# Single swaps in a minibinder against a pilus assembly protein

The target was a pilus assembly protein from Enterobacteriaceae.

Target sequence: MPQQHPGRLQVLVVDTRCERRLFSTTTPTDPETLARRFCTPDNCLVVVLRDNRFLFRLERAPGSHNRWHRGHRSRHQHLQDWLS

Starting binder sequence: SNKHYLFFDDVPLGGEVAVFDENGKPLVVVRVDKDGNARVVRKLDVNVEVKSVNVFKDEDGNTYVLVLVRVEEEDQ

Folding the sequences together gives this model.
Amino acid sequence: MPQQHPGRLQVLVVDTRCERRLFSTTTPTDPETLARRFCTPDNCLVVVLRDNRFLFRLERAPGSHNRWHRGHRSRHQHLQDWLS
Amino acid sequence: SNKHYLFFDDVPLGGEVAVFDENGKPLVVVRVDKDGNARVVRKLDVNVEVKSVNVFKDEDGNTYVLVLVRVEEEDQ
């Protein structure tokens, strides 16, 4: 009797026109393998969540149709209050 | 024509971020309140459209903000 839920993976995809789509699955799968299915030339950002928690993101290299990188970690030092 | 800009990074609660164009010109300012809600607090040009603002948290409690921006340009 299945009593465990492995968690919900969500993939938020942003295309080159900055339109976003959300895909969800409860099927057990490797999160990066799932995310890479959305790494197409029509997209520029793939964000992966599990149970609404951020795991990682893949970003398409500028000027490239097929190179995708893990996004860099935190940019806390870029936060600024330059308008005041 | 349209240009598109995206910001995605962590933002502390109570913090603000600006989205910049390729020349370093600010386009929009987004604030994350203490409850983790994000909102646009300033648009710095009339031709700037904020298409989406999303907030995510990781397991360590860091808050990430995604901002999608479109800028409409006119021919001269």
């Amino acid at each position: 009797m299945p009593q465990q839920h492995p968690g919900r993976l969500q993939v938020l995809v942003v295309d080159t026109r900055c339109e976003r789509r959300l895909f969800s699955t409860t099927t057990p799968t490797d999160p990066e393998t799932l995310a890479r299915r959305f790494c197409t030339p029509d997209n520029c950002l793939v964000v992966v969540l599990r149970d609404n928690r951020f795991l990682f993101r893949l970003e398409r290299a500028p000027g490239s149709h097929n190179r995708w990188h893990r996004g860099h970690r935190s940019r806390h030092q870029h936060l600024q209050d330059w308008l005041s | 024509s349209n240009k598109h800009y995206l910001f995605f990074d962590d933002v502390p609660l109570g913090g603000e971020v600006a989205v910049f164009d390729e020349n370093g010109k600010p386009l929009v300012v987004v604030r994350v309140d203490k409850d983790g809600n994000a909102r646009v607090v300033r648009k710095l040009d009339v031709n700037v459209e904020v298409k989406s603002v999303n907030v995510f948290k990781d397991e360590d409690g860091n808050t990430y903000v995604l901002v999608l921006v479109r800028v409409e340009e006119e021919d001269q």

All structures and binding effects were predicted by computation, and none was measured.

## D58V

Predicted binding strength for the D58V mutant was lower than for the starting design, which remained the running best. Asp58, in binder strand 5, had rested against target Phe54. Valine removed the charge and added a branched hydrophobic group, but the mutant could not be placed reliably on the target, so no particular contact could be blamed.

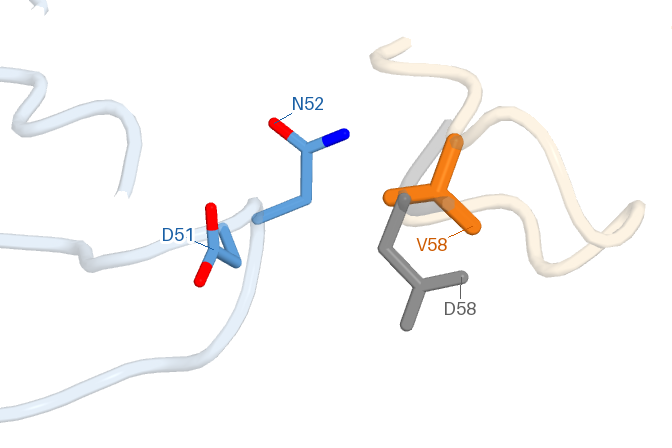
D58V near target Asp51 and Asn52, with the old binder laid onto the new pose, the old side chain in gray, the new one in orange and target residues in blue. Only one of the repeated predictions is pictured each time, with dashes for its possible hydrogen bonds; the text goes by what most predictions agree on, which may be fewer bonds.

## S52R

Applied to the running best, S52R was predicted to disfavor binding and was dropped. Ser52, in binder strand 5, had formed a hydrogen bond with target Arg20, whereas the mutant had no dependable pose. A long, positive side chain may have crowded or repelled that target arginine.

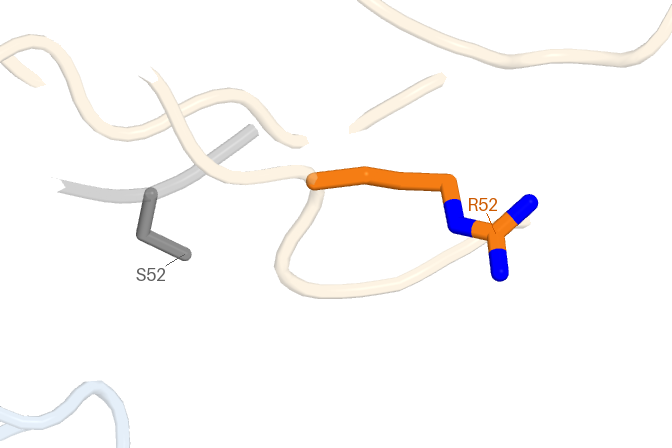
S52R, with the old binder laid onto the new pose and no target residue close enough to draw.

## L6I

With L6I introduced, the predicted affinity of the binder for the target rose, and this mutant became the running best. Leu6, in binder strand 1, had contacted target Leu45. Ile6 instead lay against target Val14 and Leu79 and made a backbone-to-backbone hydrogen bond with target Gln77. Isoleucine branches close to the backbone and suits strands, which may have helped this segment pair with the target.

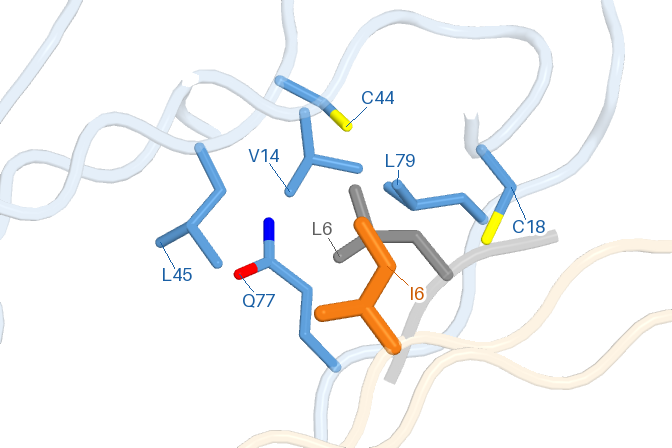
L6I with target Val14, Cys18, Cys44, Leu45, Gln77 and Leu79.

## K57V

The K57V form of the binder was predicted to grip the target more tightly, and the swap was carried forward with L6I. Both lysine and valine at this strand 5 position made a main-chain hydrogen bond with the backbone of target Phe54, and neighboring binder Phe56 gained a contact with that residue. Valine may have acted indirectly by steadying the strand.

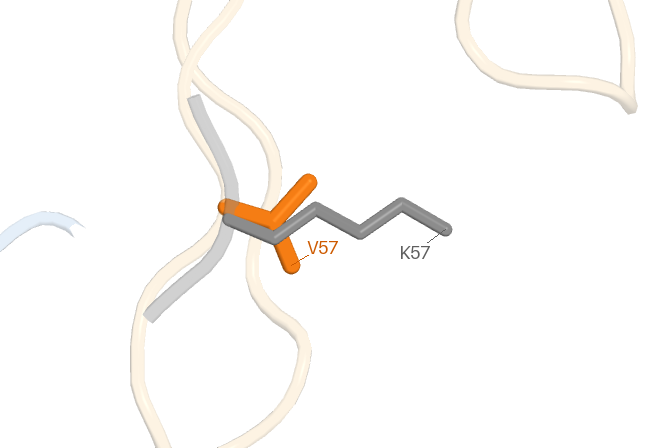
K57V, with no target residue close enough to draw.

## L66F

Computed binding strength for the L66F mutant was far lower than for the running best, so Leu66 stayed. This residue in binder strand 6 had packed against target Leu45. The mutant's placement was uncertain, but a rigid aromatic ring may have been too large for the space that leucine filled.

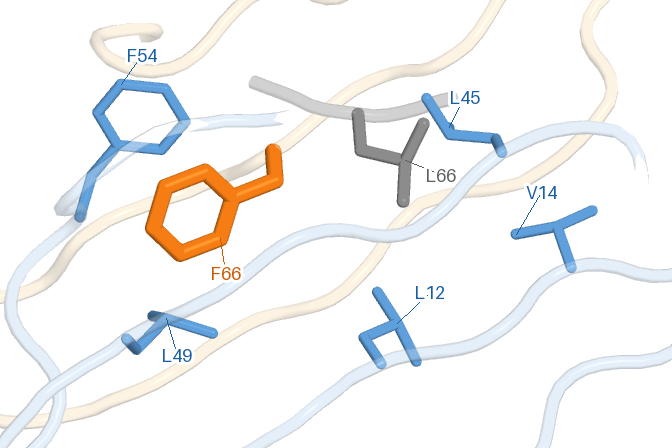
L66F with target Leu12, Val14, Leu45, Leu49 and Phe54.

## D58F

Applied to the running best, D58F strongly disfavored predicted binding and was discarded. Binder Asp58 had contacted target Phe54, and although two phenylalanines can stack, no trustworthy pose emerged. As with valine, a hydrophobic side chain appeared to be a poor substitute for the small, charged aspartate.

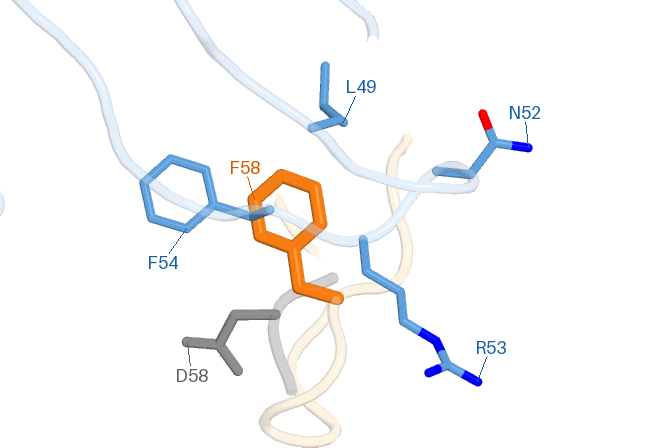
D58F with target Leu49, Asn52, Arg53 and Phe54.

## F8N

With F8N introduced, predicted affinity held roughly steady, and the running best was unchanged. Phe8, in binder strand 1, had lain against target Val47, Phe54 and Arg57, whereas the smaller, polar Asn8 only grazed target His76. The binder shifted, and its Ile6 left target Val14. Binder Tyr5 may have compensated by meeting target Cys44 and Leu45 and hydrogen bonding to target Glu59.

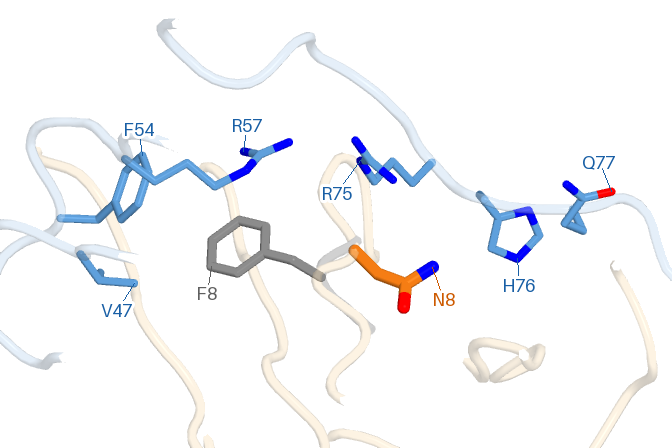
F8N with target Val47, Phe54, Arg57, Arg75, His76 and Gln77.

## N54I

The N54I form was predicted to hold the target far less tightly and was not kept. Asn54, in binder strand 5, had both packed against target Arg20 and hydrogen bonded to it. Isoleucine preserved the packing but had no polar group for the bond. The pose moved, separating binder His4, Ile6 and Phe8 from target Cys18, Val14 and Phe54, respectively, while binder Phe20 reached target His78. The hydrogen bond may therefore have helped to position the whole binder.

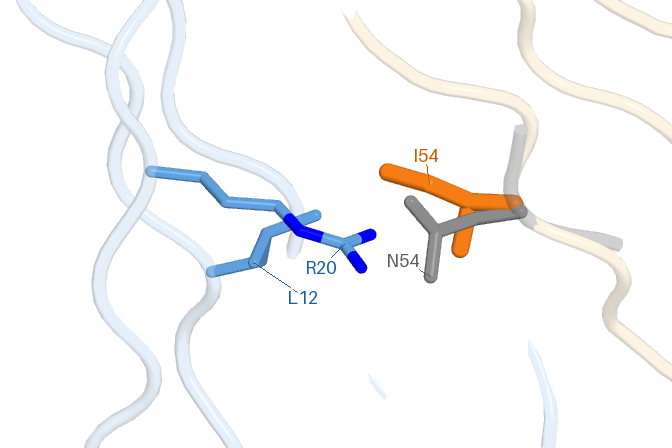
N54I with target Leu12 and Arg20.

## D58E

Modelled binding strength for the D58E mutant was lower than for the running best, and aspartate was retained. Glutamate kept the negative charge and the contact with target Phe54, but binder Asp10 lost a salt bridge with target Arg73. Together with the valine and phenylalanine results, this suggested that position 58 needed a side chain that was short as well as polar.

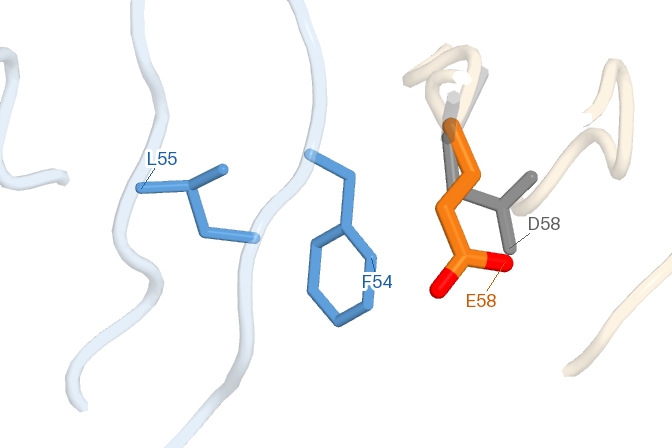
D58E with target Phe54 and Leu55.

## L68G

Made in the running best, L68G was expected to disfavor binding and was set aside. Leu68, in binder strand 6, had covered target Val14 and Cys18, while glycine, lacking a side chain, made no lasting contact. In the shifted pose, binder His4, Ile6 and Phe8 lost their respective contacts with target Cys18, Val14 and Phe54. Binder Lys3 moved against target Cys18, and binder Tyr5 met target Val14 and hydrogen bonded to the Cys18 backbone, apparently without making up for the leucine.

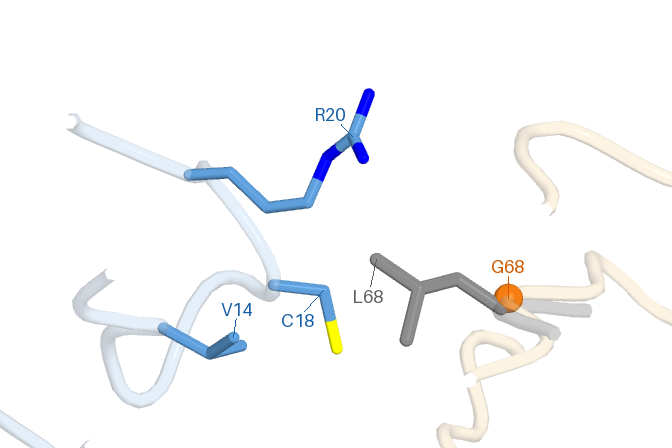
L68G with target Val14, Cys18 and Arg20.

## Y64N

With Y64N introduced, computed affinity stayed about level, and the swap was not carried forward. Asparagine at this strand 6 position still touched target Phe54, as the larger tyrosine had. The pose changed, taking binder Ile6 off target Val14 and binder Phe8 off target Phe54 and Arg57. As in F8N, binder Tyr5 gained contacts with target Cys44, Leu45 and Glu59, which may have offset the losses.

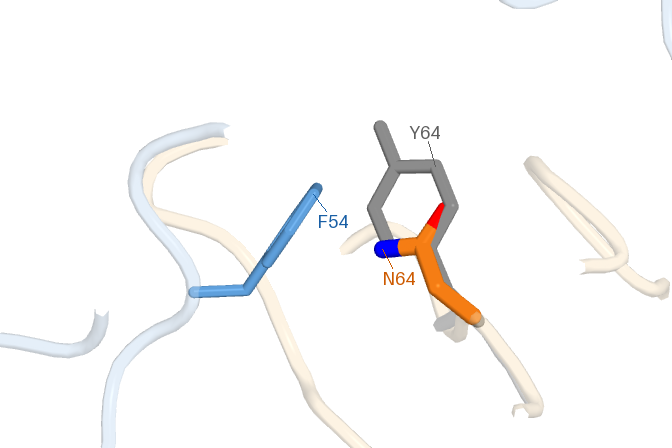
Y64N with target Phe54.

## V53I

The V53I form was predicted to grip the target more tightly, and the swap joined L6I/K57V in the running best. Val53, in binder strand 5, had made no consistent target contact, and the slightly larger isoleucine only brushed target Arg20. Binder Asp10 also lost its salt bridge with target Arg73. These contacts did not explain the gain.

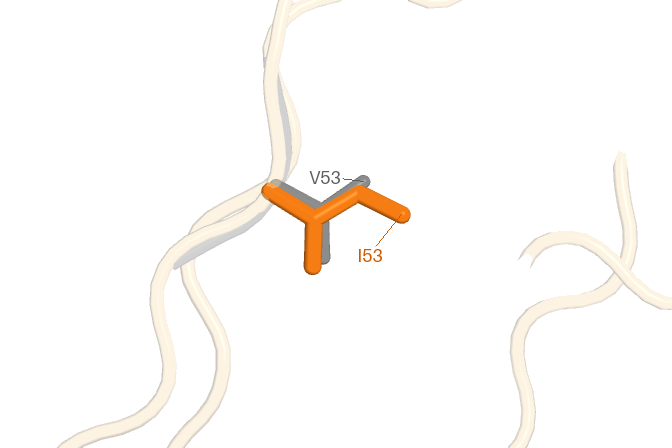
V53I, with no target residue close enough to draw.

## D58F on the L6I/V53I/K57V background

Predicted binding strength for the D58F mutant was again far lower than for the running best, and Asp58 stayed. Replacing this binder residue, which had rested on target Phe54, once more left the complex without a reliable arrangement. V53I had evidently not made an aromatic ring acceptable here.

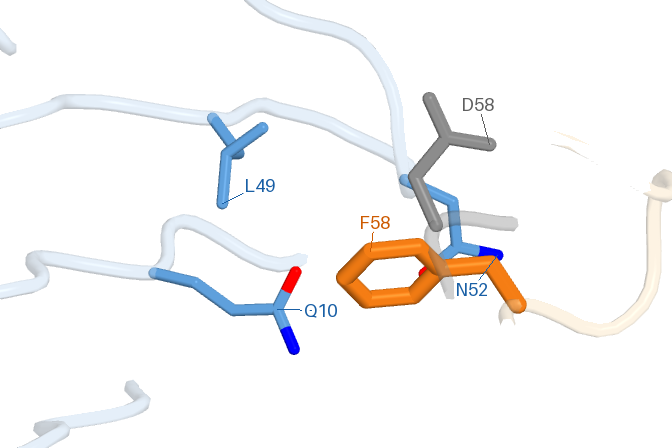
D58F near target Gln10, Leu49 and Asn52, with the old binder laid onto the new pose.

## E22D

Applied to the running best, E22D disfavored modelled binding and was dropped. The swap shortened an acidic side chain in a binder loop, and neither version touched the target consistently. Binder Asp9 gained a contact with target Ser74, which did not account for the decline.

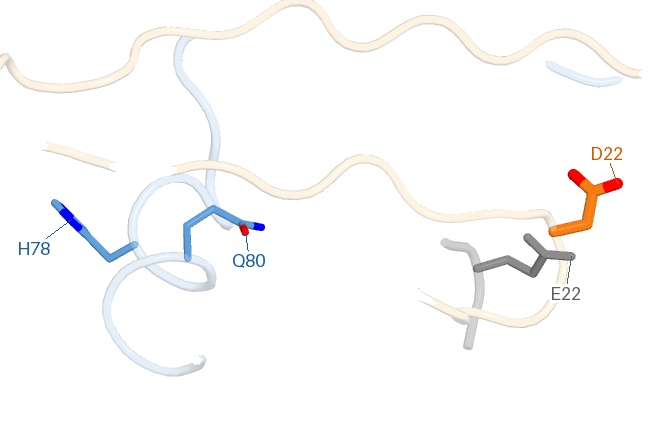
E22D with target His78 and Gln80.

## D9E

With D9E introduced, predicted affinity was essentially unchanged, so the running best kept Asp9. In binder strand 1, this residue had leaned on target Arg75 and hydrogen bonded to its backbone. The longer glutamate only skimmed target Ser74 and His76. Gains elsewhere may have balanced this: binder His4 made a backbone-to-backbone hydrogen bond with target Leu79, binder Tyr5 met target His78, and binder Asp10 formed a salt bridge with target Arg73.

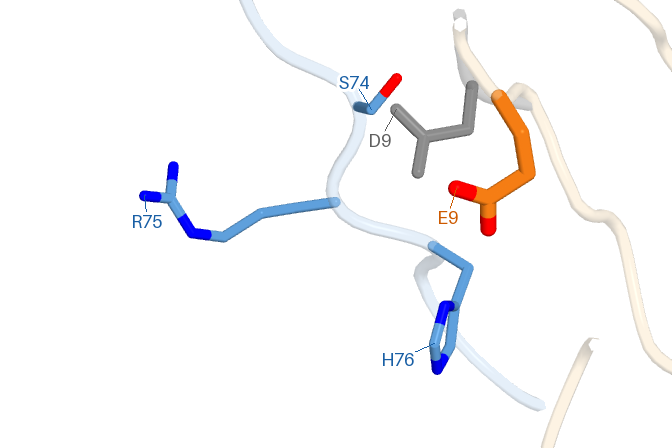
D9E with target Ser74, Arg75 and His76.

## F20R

The F20R form was computed to hold the target more tightly and became the running best. Phe20, in binder strand 2, had lacked a stable target contact, whereas the long, flexible arginine lay against target His76. As the pose adjusted, binder Phe8 gained a hydrogen bond between its backbone and that of target Arg75, and binder Asp9 packed against and hydrogen bonded to target Ser74. The benefit plausibly came from closer engagement of this stretch of the target.

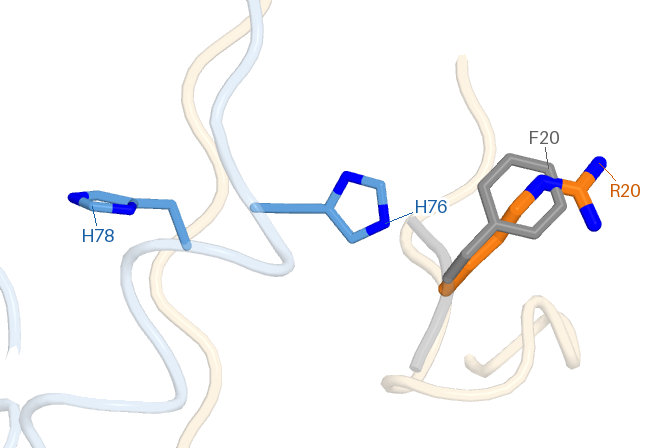
F20R with target His76 and His78.

## I6Y

Predicted binding strength for the I6Y mutant was about level with the running best, which kept isoleucine. Binder Ile6 had contacted target Val14, while the bulkier tyrosine lay against target His78 in a shifted pose. Binder His4, Phe7 and Phe8 lost contact with target Cys18, His76 and Phe54, respectively. Binder Lys3 reached target Cys18 and binder Tyr5 reached target Cys44 and Leu45, in what appeared to be an even exchange.

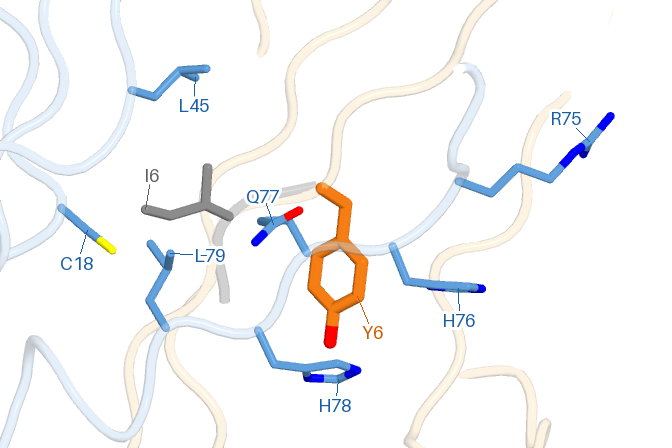
I6Y with target Cys18, Leu45 and Arg75 through Leu79.

## L6I/F20R/V53I/K57V

The overall best design carried L6I/F20R/V53I/K57V. It was predicted to bind far better than the starting design, and its interface was modelled with confidence.

Final binder sequence: SNKHYIFFDDVPLGGEVAVRDENGKPLVVVRVDKDGNARVVRKLDVNVEVKSINVFVDEDGNTYVLVLVRVEEEDQ

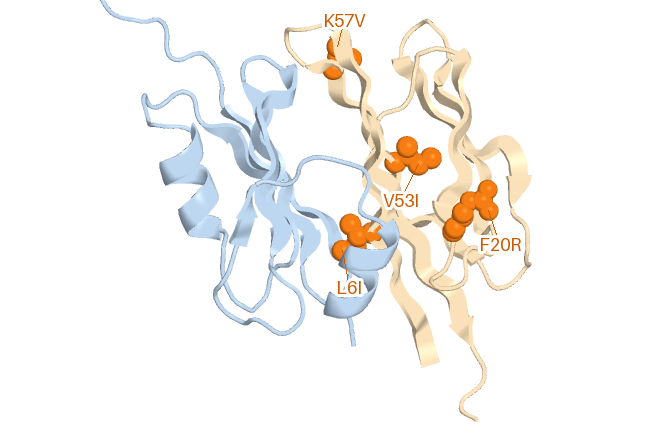
The whole final complex, with the target in pale blue, the binder in pale orange and the side chains of L6I/F20R/V53I/K57V as orange spheres.

## What the predictions favored against this target

The predictions favored hydrophobic side chains over the target's strands. Binder Ile6 and Leu68 covered target Val14, binder His4 and Leu68 met target Cys18, binder Leu66 met target Leu45, and binder Phe56 spanned target Leu12, Val47, Leu49 and Phe54. Strand-favoring residues did well at binder positions 6, 53 and 57, with Val57 pairing its backbone with target Phe54. Binder Phe8 and Tyr64 also contacted target Phe54, but either could become asparagine, and Ile6 could become tyrosine, with a shifted pose and little predicted change.

Around this patch, the predictions favored particular polar side chains. Binder Asn54 hydrogen bonded to target Arg20, the short binder Asp58 sat against target Phe54, and arginine at binder position 20 reached target His76. Binder Asp9 engaged target Ser74, though glutamate served about as well. Binder Lys51 formed a salt bridge with target Glu19 but was never varied.

The binder swaps most strongly disfavored were phenylalanine at position 58 or 66 and isoleucine at 54. The predictions also argued against valine or glutamate at 58, arginine at 52, glycine at 68 and aspartate at 22.